Biochemist: The target is the energy transducer TonB from Burkholderiales, possibly a single domain: MTEGQVQYVRQPTPAFPSISRRLGESGKVVVGIYFSADGFAKRVVLQQSSGFDRLDKAALDAAITAQVTPIRRPGANAETMYLLAAPFNFVLN

The starting antibody Fv, numbered sequentially along each chain, is: VH: EVQLVESGGGLVQPGRSLKLSCLASGSTIRYSAMKWIRQAPGKGLEWVASILPYGGETYYADTVKGRFTISRDNARNTLYLQMTSLRSEDTALYYCAADDPTLPFLAIAFWGPGTVVTVSS VL: EIVLTQSPTTMAASPGEKVTLNCLASSSVSYMTWYQQKSGASPKLWIYGTSNLASGVPNRFSGSGSGTSYSLAISSMEAEDVATYYCLHDDVNGVATFGAGTKLELK

This is the structural model for those sequences.
């Protein structure tokens, strides 16, 4: 499953941790989000670390809240799961 | 790191109720899936119940459906198992277990030492 | 429901021997997780995502497989490897299935 095949109903937006901002921590986190066929995030895993625990945790906390449009694929049922790789960029300005 | 400590086990008669608790420390559990897993004396591991992160959806093994309730209090960092209508076959060491979502795959990474439940007349 | 069948039930190996433990799933799964349990102790995560060693696991251990057939291997048996090994599959709902375990002993 790719990001182009689903649309967010609730897009996860992590809060930039204030400590990370003060320390100049930045980077990319990739979270694997497991969705049910009805589009709710059920489990999350850290697929790519930013190198900073605070940023990684902020991304995981945000990813749990994700919701996408229901996935309509042949053979899907209530136990079918879909994995989306979701990038989170923490940019300092 | 996460540490899990179960409590509330004991000796009870068949048909009675018992509530297990699991206190987590070292990190918040709200984004972790949590499970109860049991092991009867001399036997293998058996999954009992799961509660998913944040929203708290719950799932149960067929052997305990309708009798056991898993719940969590994220503010107190505590997992519970309410057991009712206990049977002798529920006798086991009950483990609290948690995912580590910082791993790139779904995996139970943290286990408590377990609490013993004995159901006997 | 997925059923995991572990074989052999019990295995004995001499120090230095290669060991292979098997886990067969009743239908195809995407990955397998392995746990080591020593007598009197809680299970420890050993291998996750089929082939990744958990922290502190010696490099003599490896995991492999796909579809319905998965294995845990030890390239050279050591006394400290005596334990029961369980395979596990955990789905998106947290419904977990354990194999019955393989007890590994010294010969």
């Amino acid at each position: 499953m790719t990001e182009g095949q689903v649309q967010y109903v609730r897009q996860p937006t992590p809060a930039f941790p204030s400590i990370s901002r003060r320390l100049g921590e930045s980077g990319k986190v990739v979270v694997g989000i497991y969705f049910s066929a009805d589009g709710f995030a059920k489990r999350v895993v850290l697929q790519q670390s930013s190198g900073f625990d605070r940023l990684d945790k902020a991304a995981l906390d945000a990813a749990i809240t994700a919701q996408v449009t229901p996935i309509r694929r042949p053979g899907a049922n209530a136990e079918t799961m879909y994995l989306l790789a979701a990038p989170f960029n923490f940019v300092l300005n | 790191e996460v540490q899990l400590v179960e409590s509330g086990g004991g000796l009870v008669q068949p048909g009675r109720s018992l509530k297990l608790s699991c206190l987590a420390s070292g990190s918040t559990i709200r984004y972790s899936a949590m499970k109860w897993i049991r092991q009867a004396p001399g036997k293998g591991l058996e999954w009992v119940a799961s509660i998913l992160p944040y929203g708290g959806e719950t799932y149960y093994a067929d052997t305990v459906k309708g009798r056991f309730t898993i719940s969590r209090d994220n503010a107190r960092n505590t997992l519970y198992l309410q057991m009712t209508s206990l049977r002798s076959e529920d006798t086991a060491l009950y483990y609290c277990a948690a995912d580590d979502p910082t791993l790139p795959f779904l995996a139970i990474a943290f286990w408590g030492p377990g609490t013993v439940v004995t159901v006997s007349s | 429901e997925i059923v995991l069948t572990q074989s052999p039930t019990t295995m004995a190996a001499s120090p230095g021997e290669k060991v292979t433990l098997n886990c067969l799933a009743s239908s195809s799964v995407s990955y397998m997780t392995w746990y080591q349990q020593k007598s009197g102790a809680s299970p420890k995560l050993w291998i996750y995502g089929t082939s990744n060693l958990a922290s502190g696991v010696p490099n003599r251990f490896s995991g492999s497989g796909s579809g319905t057939s998965y294995s845990l291997a030890i390239s050279s048996m050591e006394a400290e490897d005596v334990a029961t090994y369980y395979c596990l599959h955990d789905d998106v709902n947290g419904v977990a299935t354990f194999g019955a375990g393989t007890k590994l002993e010294l010969k």

Structural biologist: All structures and binding effects here are predictions, and experiments might show something different.

Biochemist: The first trial changes heavy-chain glutamate 57 to aspartate and light-chain valine 92 to aspartate. What happens?

Structural biologist: The modelled interaction gets much weaker. Originally, Glu57 in CDR-H2 forms a salt bridge with target Lys42, while Val92 in CDR-L3 rests against target Lys42 and Met81 and makes a backbone hydrogen bond to Arg43. The variant cannot be placed reliably. Shortening the acid or putting a charge beside methionine could each be responsible.

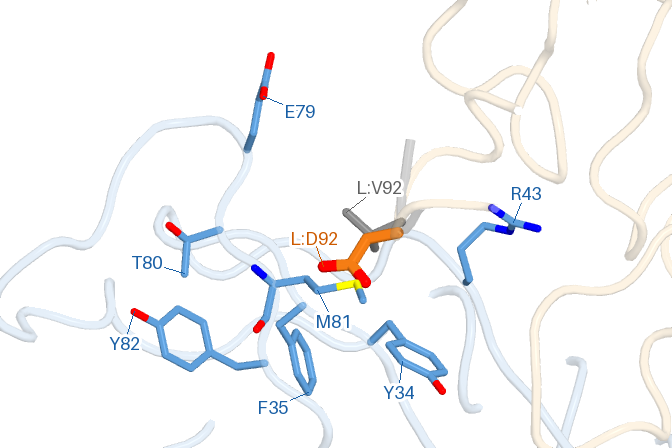
Light-chain valine 92 to aspartate is overlaid on the earlier pose, with the old side chain gray, the new one orange and target residues, including Tyr34, Arg43 and Met81, blue. Only one of the repeated predictions is pictured each time, with dashes for its possible hydrogen bonds; the description keeps to bonds found in a majority of the models.

Biochemist: What about heavy-chain tyrosine 31 to glutamine with heavy-chain leucine 106 to tyrosine?

Structural biologist: The calculation strongly disfavors the pair. Tyr31 in CDR-H1 lies against Asp61 on a target helix, and Leu106 in CDR-H3 against the target's strand residues Tyr34 and Arg43. No dependable arrangement emerges afterward, and the two effects cannot be separated.

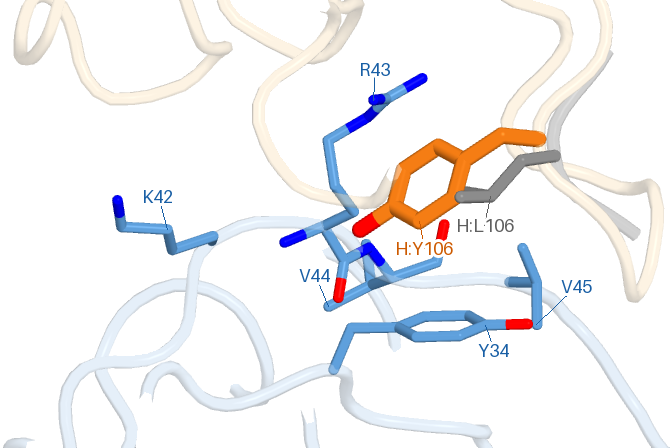
Heavy-chain leucine 106 to tyrosine is overlaid on the earlier pose near target Tyr34 and Arg43.

Biochemist: And tyrosine 31 to lysine with alanine 33 to glutamate, both in heavy-chain CDR-H1?

Structural biologist: That gives a far weaker modelled interaction. Tyr31 contacts target Asp61 and Ala33 contacts target Arg43, so the new charges look complementary, yet the binding geometry becomes uncertain. Perhaps they cannot pair well enough to repay the cost of shedding water.

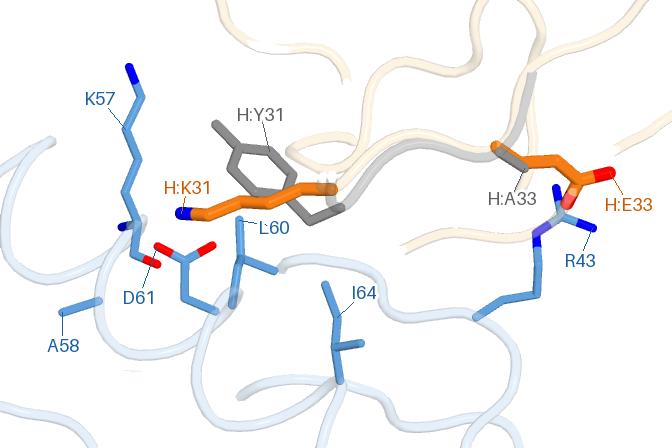
Heavy-chain tyrosine 31 to lysine and alanine 33 to glutamate are overlaid on the earlier pose near target Arg43 and Asp61.

Biochemist: How does heavy-chain aspartate 99 to tryptophan fare?

Structural biologist: It is heavily disfavored by the calculation. Asp99 in CDR-H3 forms a salt bridge with target Arg43, and the variant has no trustworthy placement. A bulky, neutral ring probably cannot replace that charge pairing.

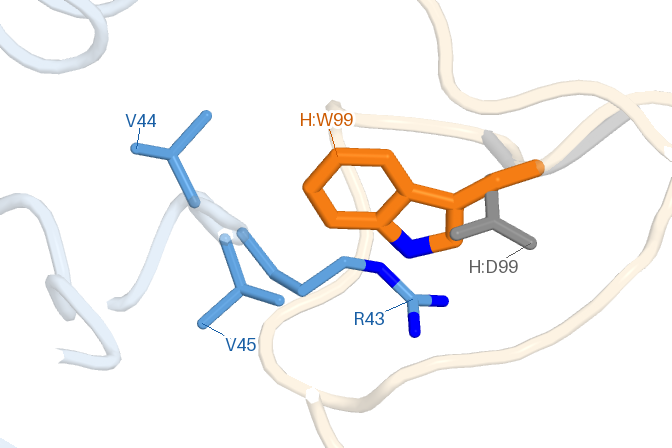
Heavy-chain aspartate 99 to tryptophan is overlaid on the earlier pose beside target Arg43, Val44 and Val45.

Biochemist: Next is heavy-chain tyrosine 31 to serine with heavy-chain phenylalanine 105 to leucine.

Structural biologist: The modelled interaction weakens, and the antibody docks differently. Where Tyr31 met target Asp61, Ser31 makes a backbone hydrogen bond to target Arg43. In CDR-H3, Phe105 only grazes target Val45, and Leu105 brushes Arg43, Val45 and Leu46. Neither edit can be singled out.

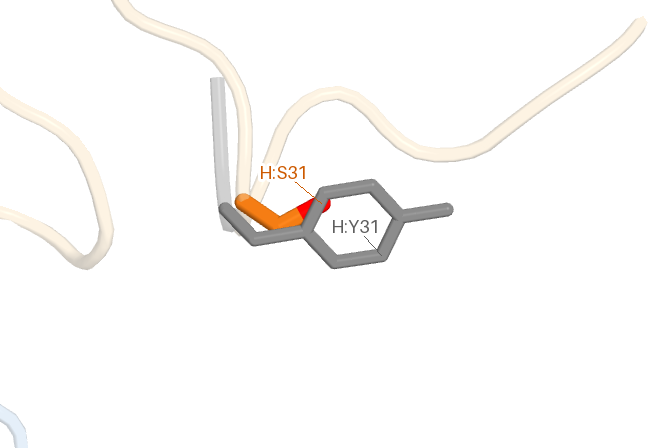
Heavy-chain tyrosine 31 to serine is shown with the old binder laid onto the new pose and no target residue near enough to draw.

Biochemist: What does heavy-chain leucine 52 to tyrosine do?

Structural biologist: It greatly weakens the modelled interaction. Leu52 in CDR-H2 sits against target Lys42, whereas with tyrosine the prediction settles on no convincing complex. The larger ring may fit poorly there.

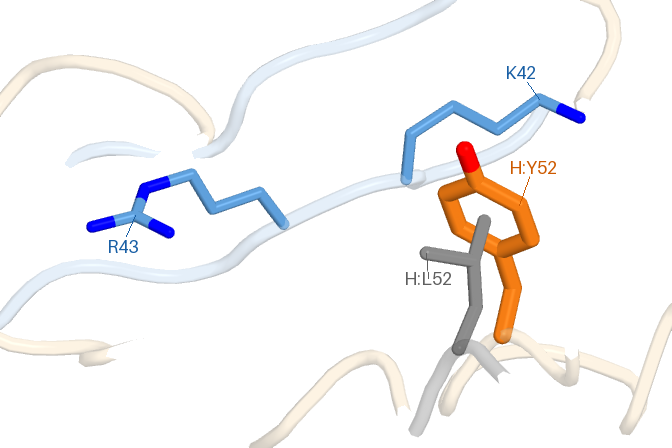
Heavy-chain leucine 52 to tyrosine appears beside target Lys42 and Arg43.

Biochemist: And heavy-chain proline 104 to phenylalanine?

Structural biologist: The calculation disfavors it. Pro104 in CDR-H3 skims the target strand at Val45, Leu46 and Gln47. Phenylalanine presses against the latter two, but light-chain Val92 loses its backbone hydrogen bond to target Arg43. Extra local packing seems to come at a price elsewhere.

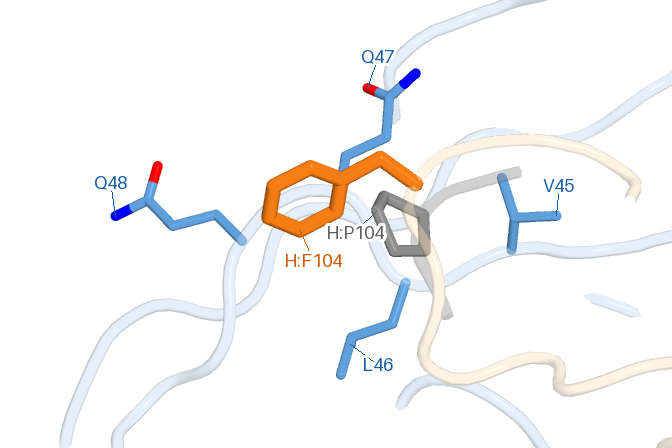
Heavy-chain proline 104 to phenylalanine is shown with target Val45 through Gln48.

Biochemist: What about heavy-chain proline 104 to alanine with light-chain valine 92 to isoleucine?

Structural biologist: The modelled interaction gets stronger, and both edits enter the running best. Ala104 rests on target Gln47, which proline only brushed. Ile92 keeps valine's contacts and also reaches target Tyr34 and Phe35. Its extra carbon plausibly fills out a hydrophobic patch, while alanine may relax CDR-H3, but neither earns the credit alone.

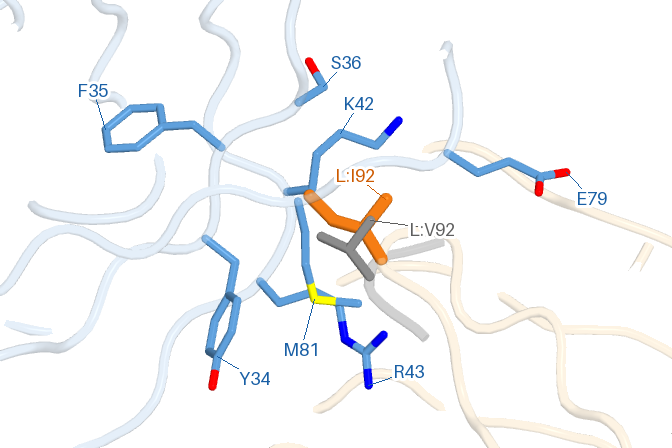
Light-chain valine 92 to isoleucine is shown among target Tyr34, Phe35, Lys42, Arg43 and Met81.

Biochemist: From that design, how do heavy-chain tyrosine 31 to lysine and heavy-chain alanine 33 to tyrosine fare?

Structural biologist: They are strongly disfavored by the calculation. In the running best, Tyr31 lies against target Lys57 and Leu60, and Ala33 against Arg43. The variant sits differently, with Lys31 grazing target Gly51 and Arg54, and Tyr33 meeting Ile19 and Leu23. Together the edits appear incompatible with the earlier fit.

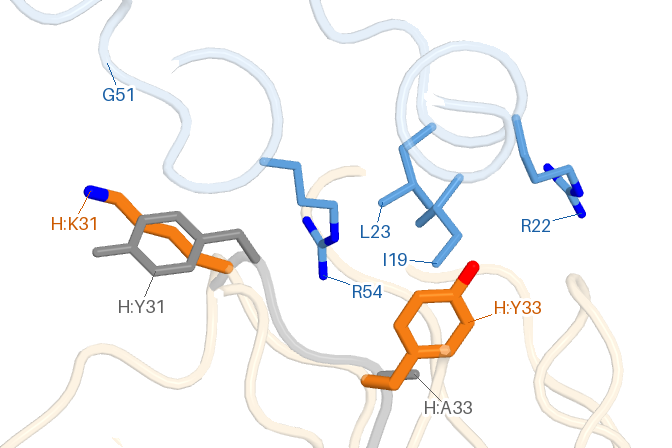
Heavy-chain alanine 33 to tyrosine and tyrosine 31 to lysine appear near target Ile19, Leu23, Gly51 and Arg54, with the old binder laid onto the new pose.

Biochemist: What comes of light-chain glycine 94 to glutamate?

Structural biologist: A much weaker modelled interaction. Gly94 in CDR-L3 lightly touches target Arg43, and the glutamate version cannot be positioned with confidence. Glycine's small size or backbone freedom may matter more than another acid near the arginine.

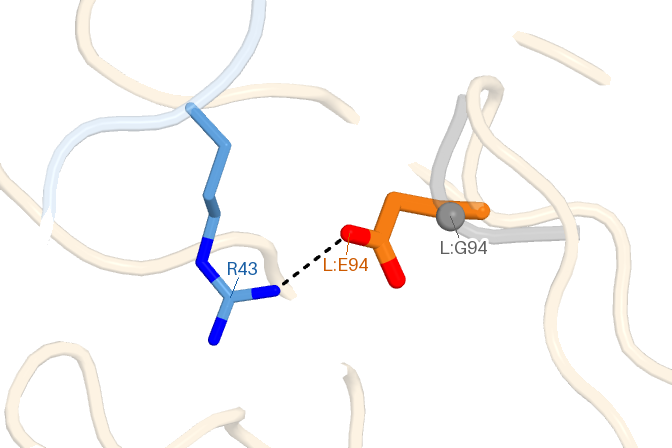
Light-chain glycine 94 to glutamate is shown beside target Arg43.

Biochemist: And heavy-chain leucine 52 to tyrosine, now on the running best?

Structural biologist: Again the calculation disfavors it sharply. Tyr52 still meets target Lys42, but the antibody shifts. Heavy-chain Tyr59 loses its hydrogen bond to that lysine, and heavy-chain Ala33 leaves target Arg43. Heavy-chain Lys35 also moves away from that arginine, but any relief of repulsion apparently fails to compensate.

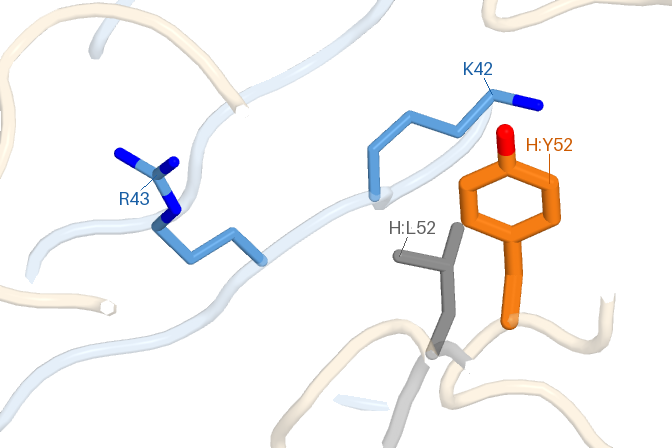
Heavy-chain leucine 52 to tyrosine is drawn with target Lys42 and Arg43.

Biochemist: How about light-chain aspartate 90 to glutamate?

Structural biologist: This edit is favored by the calculation and joins the running best. Either acid at this CDR-L3 position forms a salt bridge with target Arg43, though the longer one may reach it more comfortably. In the heavy chain, Tyr31 gains a hydrogen bond to target Asp61, and Leu52 gains contact with target Arg43 as Ala33 loses it.

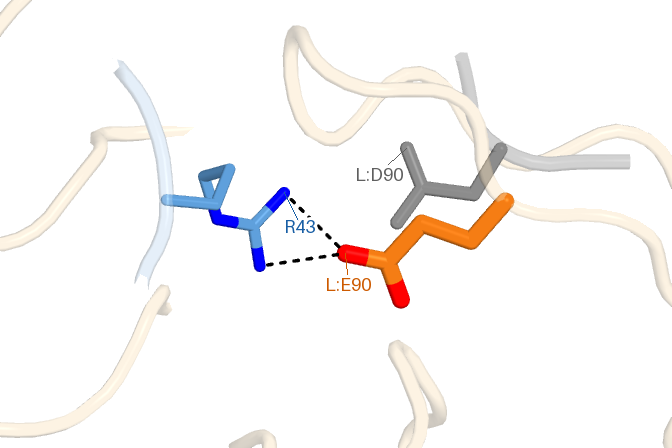
Light-chain aspartate 90 to glutamate appears next to target Arg43.

Biochemist: What happens with heavy-chain proline 53 to isoleucine plus heavy-chain alanine 104 to leucine?

Structural biologist: The modelled interaction becomes far weaker. Pro53 in CDR-H2 has no consistent target contact in the running best, whereas Ile53 meets target Lys42, Arg43, Val44 and Ile64. Leu104 stays on target Gln47. However, heavy-chain Tyr54, Tyr59 and Leu106 lose their respective interactions with target Asp61, Lys42 and Tyr34, suggesting that the added bulk displaces them.

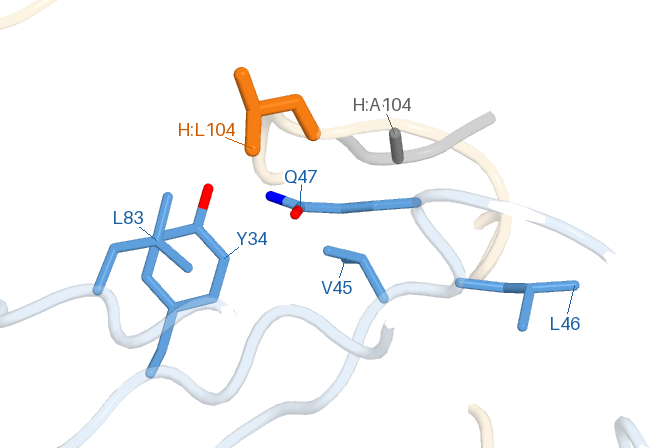
Heavy-chain alanine 104 to leucine is shown with target Tyr34, Gln47 and Leu83.

Biochemist: And heavy-chain methionine 34 to leucine with heavy-chain proline 53 to isoleucine?

Structural biologist: The calculation disfavors that combination. Neither residue at position 34 in CDR-H1 steadily touches the target. Ile53 reaches target Lys42 and Ile64, and heavy-chain Tyr31 also picks up Ile64, but heavy-chain Tyr54 again comes off target Asp61.

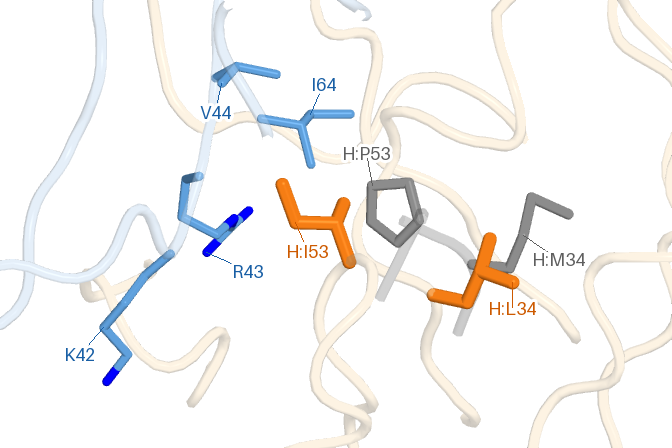
Heavy-chain proline 53 to isoleucine and methionine 34 to leucine are drawn with target Lys42, Arg43, Val44 and Ile64.

Biochemist: What does heavy-chain alanine 104 to leucine do alone?

Structural biologist: It weakens the modelled interaction. Leu104 keeps target Gln47, adds Leu83 and makes a backbone hydrogen bond to Tyr34. Heavy-chain Pro53, Tyr54 and Leu106 gain contacts too, while heavy-chain Thr102 loses target Leu46. Those contacts do not readily explain the result, though phenylalanine's outcome also suggests that bulk is unwelcome here.

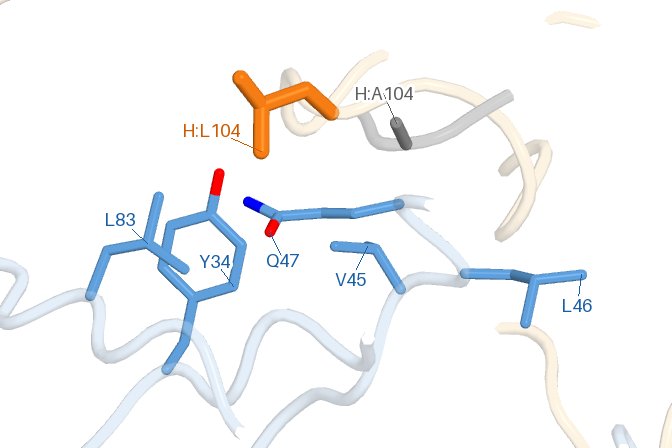
Heavy-chain alanine 104 to leucine appears among target Tyr34, Leu46, Gln47 and Leu83.

Biochemist: And heavy-chain proline 53 to isoleucine alone?

Structural biologist: It is strongly disfavored by the calculation. Isoleucine touches target Lys42, Arg43 and Ile64 where proline had no steady partner, so the contacts offer no explanation, nor do they clarify the milder setback alongside heavy-chain Leu34. Proline may help hold CDR-H2 in shape.

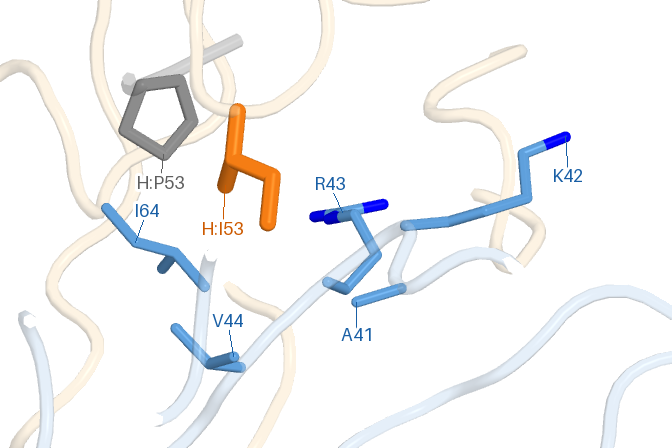
Heavy-chain proline 53 to isoleucine is shown near target Lys42, Arg43 and Ile64.

Biochemist: Which design is best overall?

Structural biologist: The one carrying heavy-chain proline 104 to alanine, light-chain valine 92 to isoleucine and light-chain aspartate 90 to glutamate. Its modelled interaction is much stronger than the starting design's, with moderate confidence in the predicted interface.

Its sequence is: VH: EVQLVESGGGLVQPGRSLKLSCLASGSTIRYSAMKWIRQAPGKGLEWVASILPYGGETYYADTVKGRFTISRDNARNTLYLQMTSLRSEDTALYYCAADDPTLAFLAIAFWGPGTVVTVSS VL: EIVLTQSPTTMAASPGEKVTLNCLASSSVSYMTWYQQKSGASPKLWIYGTSNLASGVPNRFSGSGSGTSYSLAISSMEAEDVATYYCLHEDINGVATFGAGTKLELK

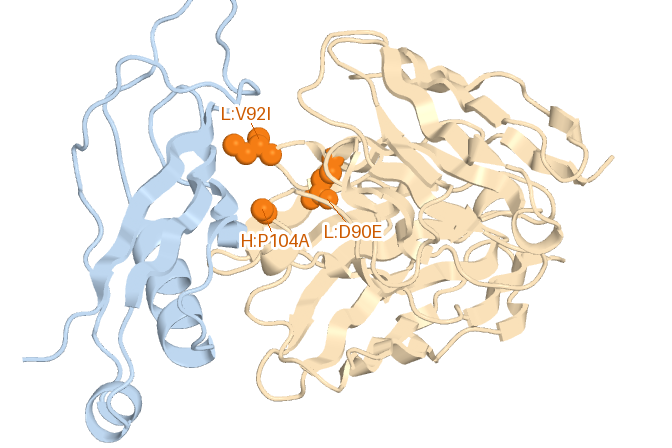
The whole final complex shows the target in pale blue and the binder in pale orange, with side chains that differ from the start as orange spheres.

Biochemist: So what does this target want from a binder?

Structural biologist: The predictions favor well-placed acids and hydrogen bonds around its strand residues Lys42 and Arg43. Heavy-chain Asp99 and light-chain Glu90 pair with the arginine, backed by backbone hydrogen bonds from light-chain Asp91 and Ile92. Heavy-chain Glu57 and Tyr59 and light-chain Asn93 hold the lysine.

Around that center, they favor aliphatic packing: light-chain Ile92 on target Tyr34 and Met81, heavy-chain Leu106 on Tyr34 and Arg43, and heavy-chain Leu52 on Arg43. Farther along the strand, heavy-chain Pro101 bonds backbone to backbone with target Leu46, with heavy-chain Thr102 and a small Ala104 alongside. On the target helix, heavy-chain Arg30 pairs with Asp61, while heavy-chain Tyr31 and Tyr54 supply aromatic packing.

The predictions argue against large side chains at heavy-chain 104, tyrosine at heavy-chain 52, isoleucine at heavy-chain 53, tryptophan at heavy-chain 99 and glutamate at light-chain 94. Every trial replacing heavy-chain Tyr31 or Ala33 is also disfavored, though none isolates those edits. Here, modest changes that preserve the polar network are favored over added bulk or new charges.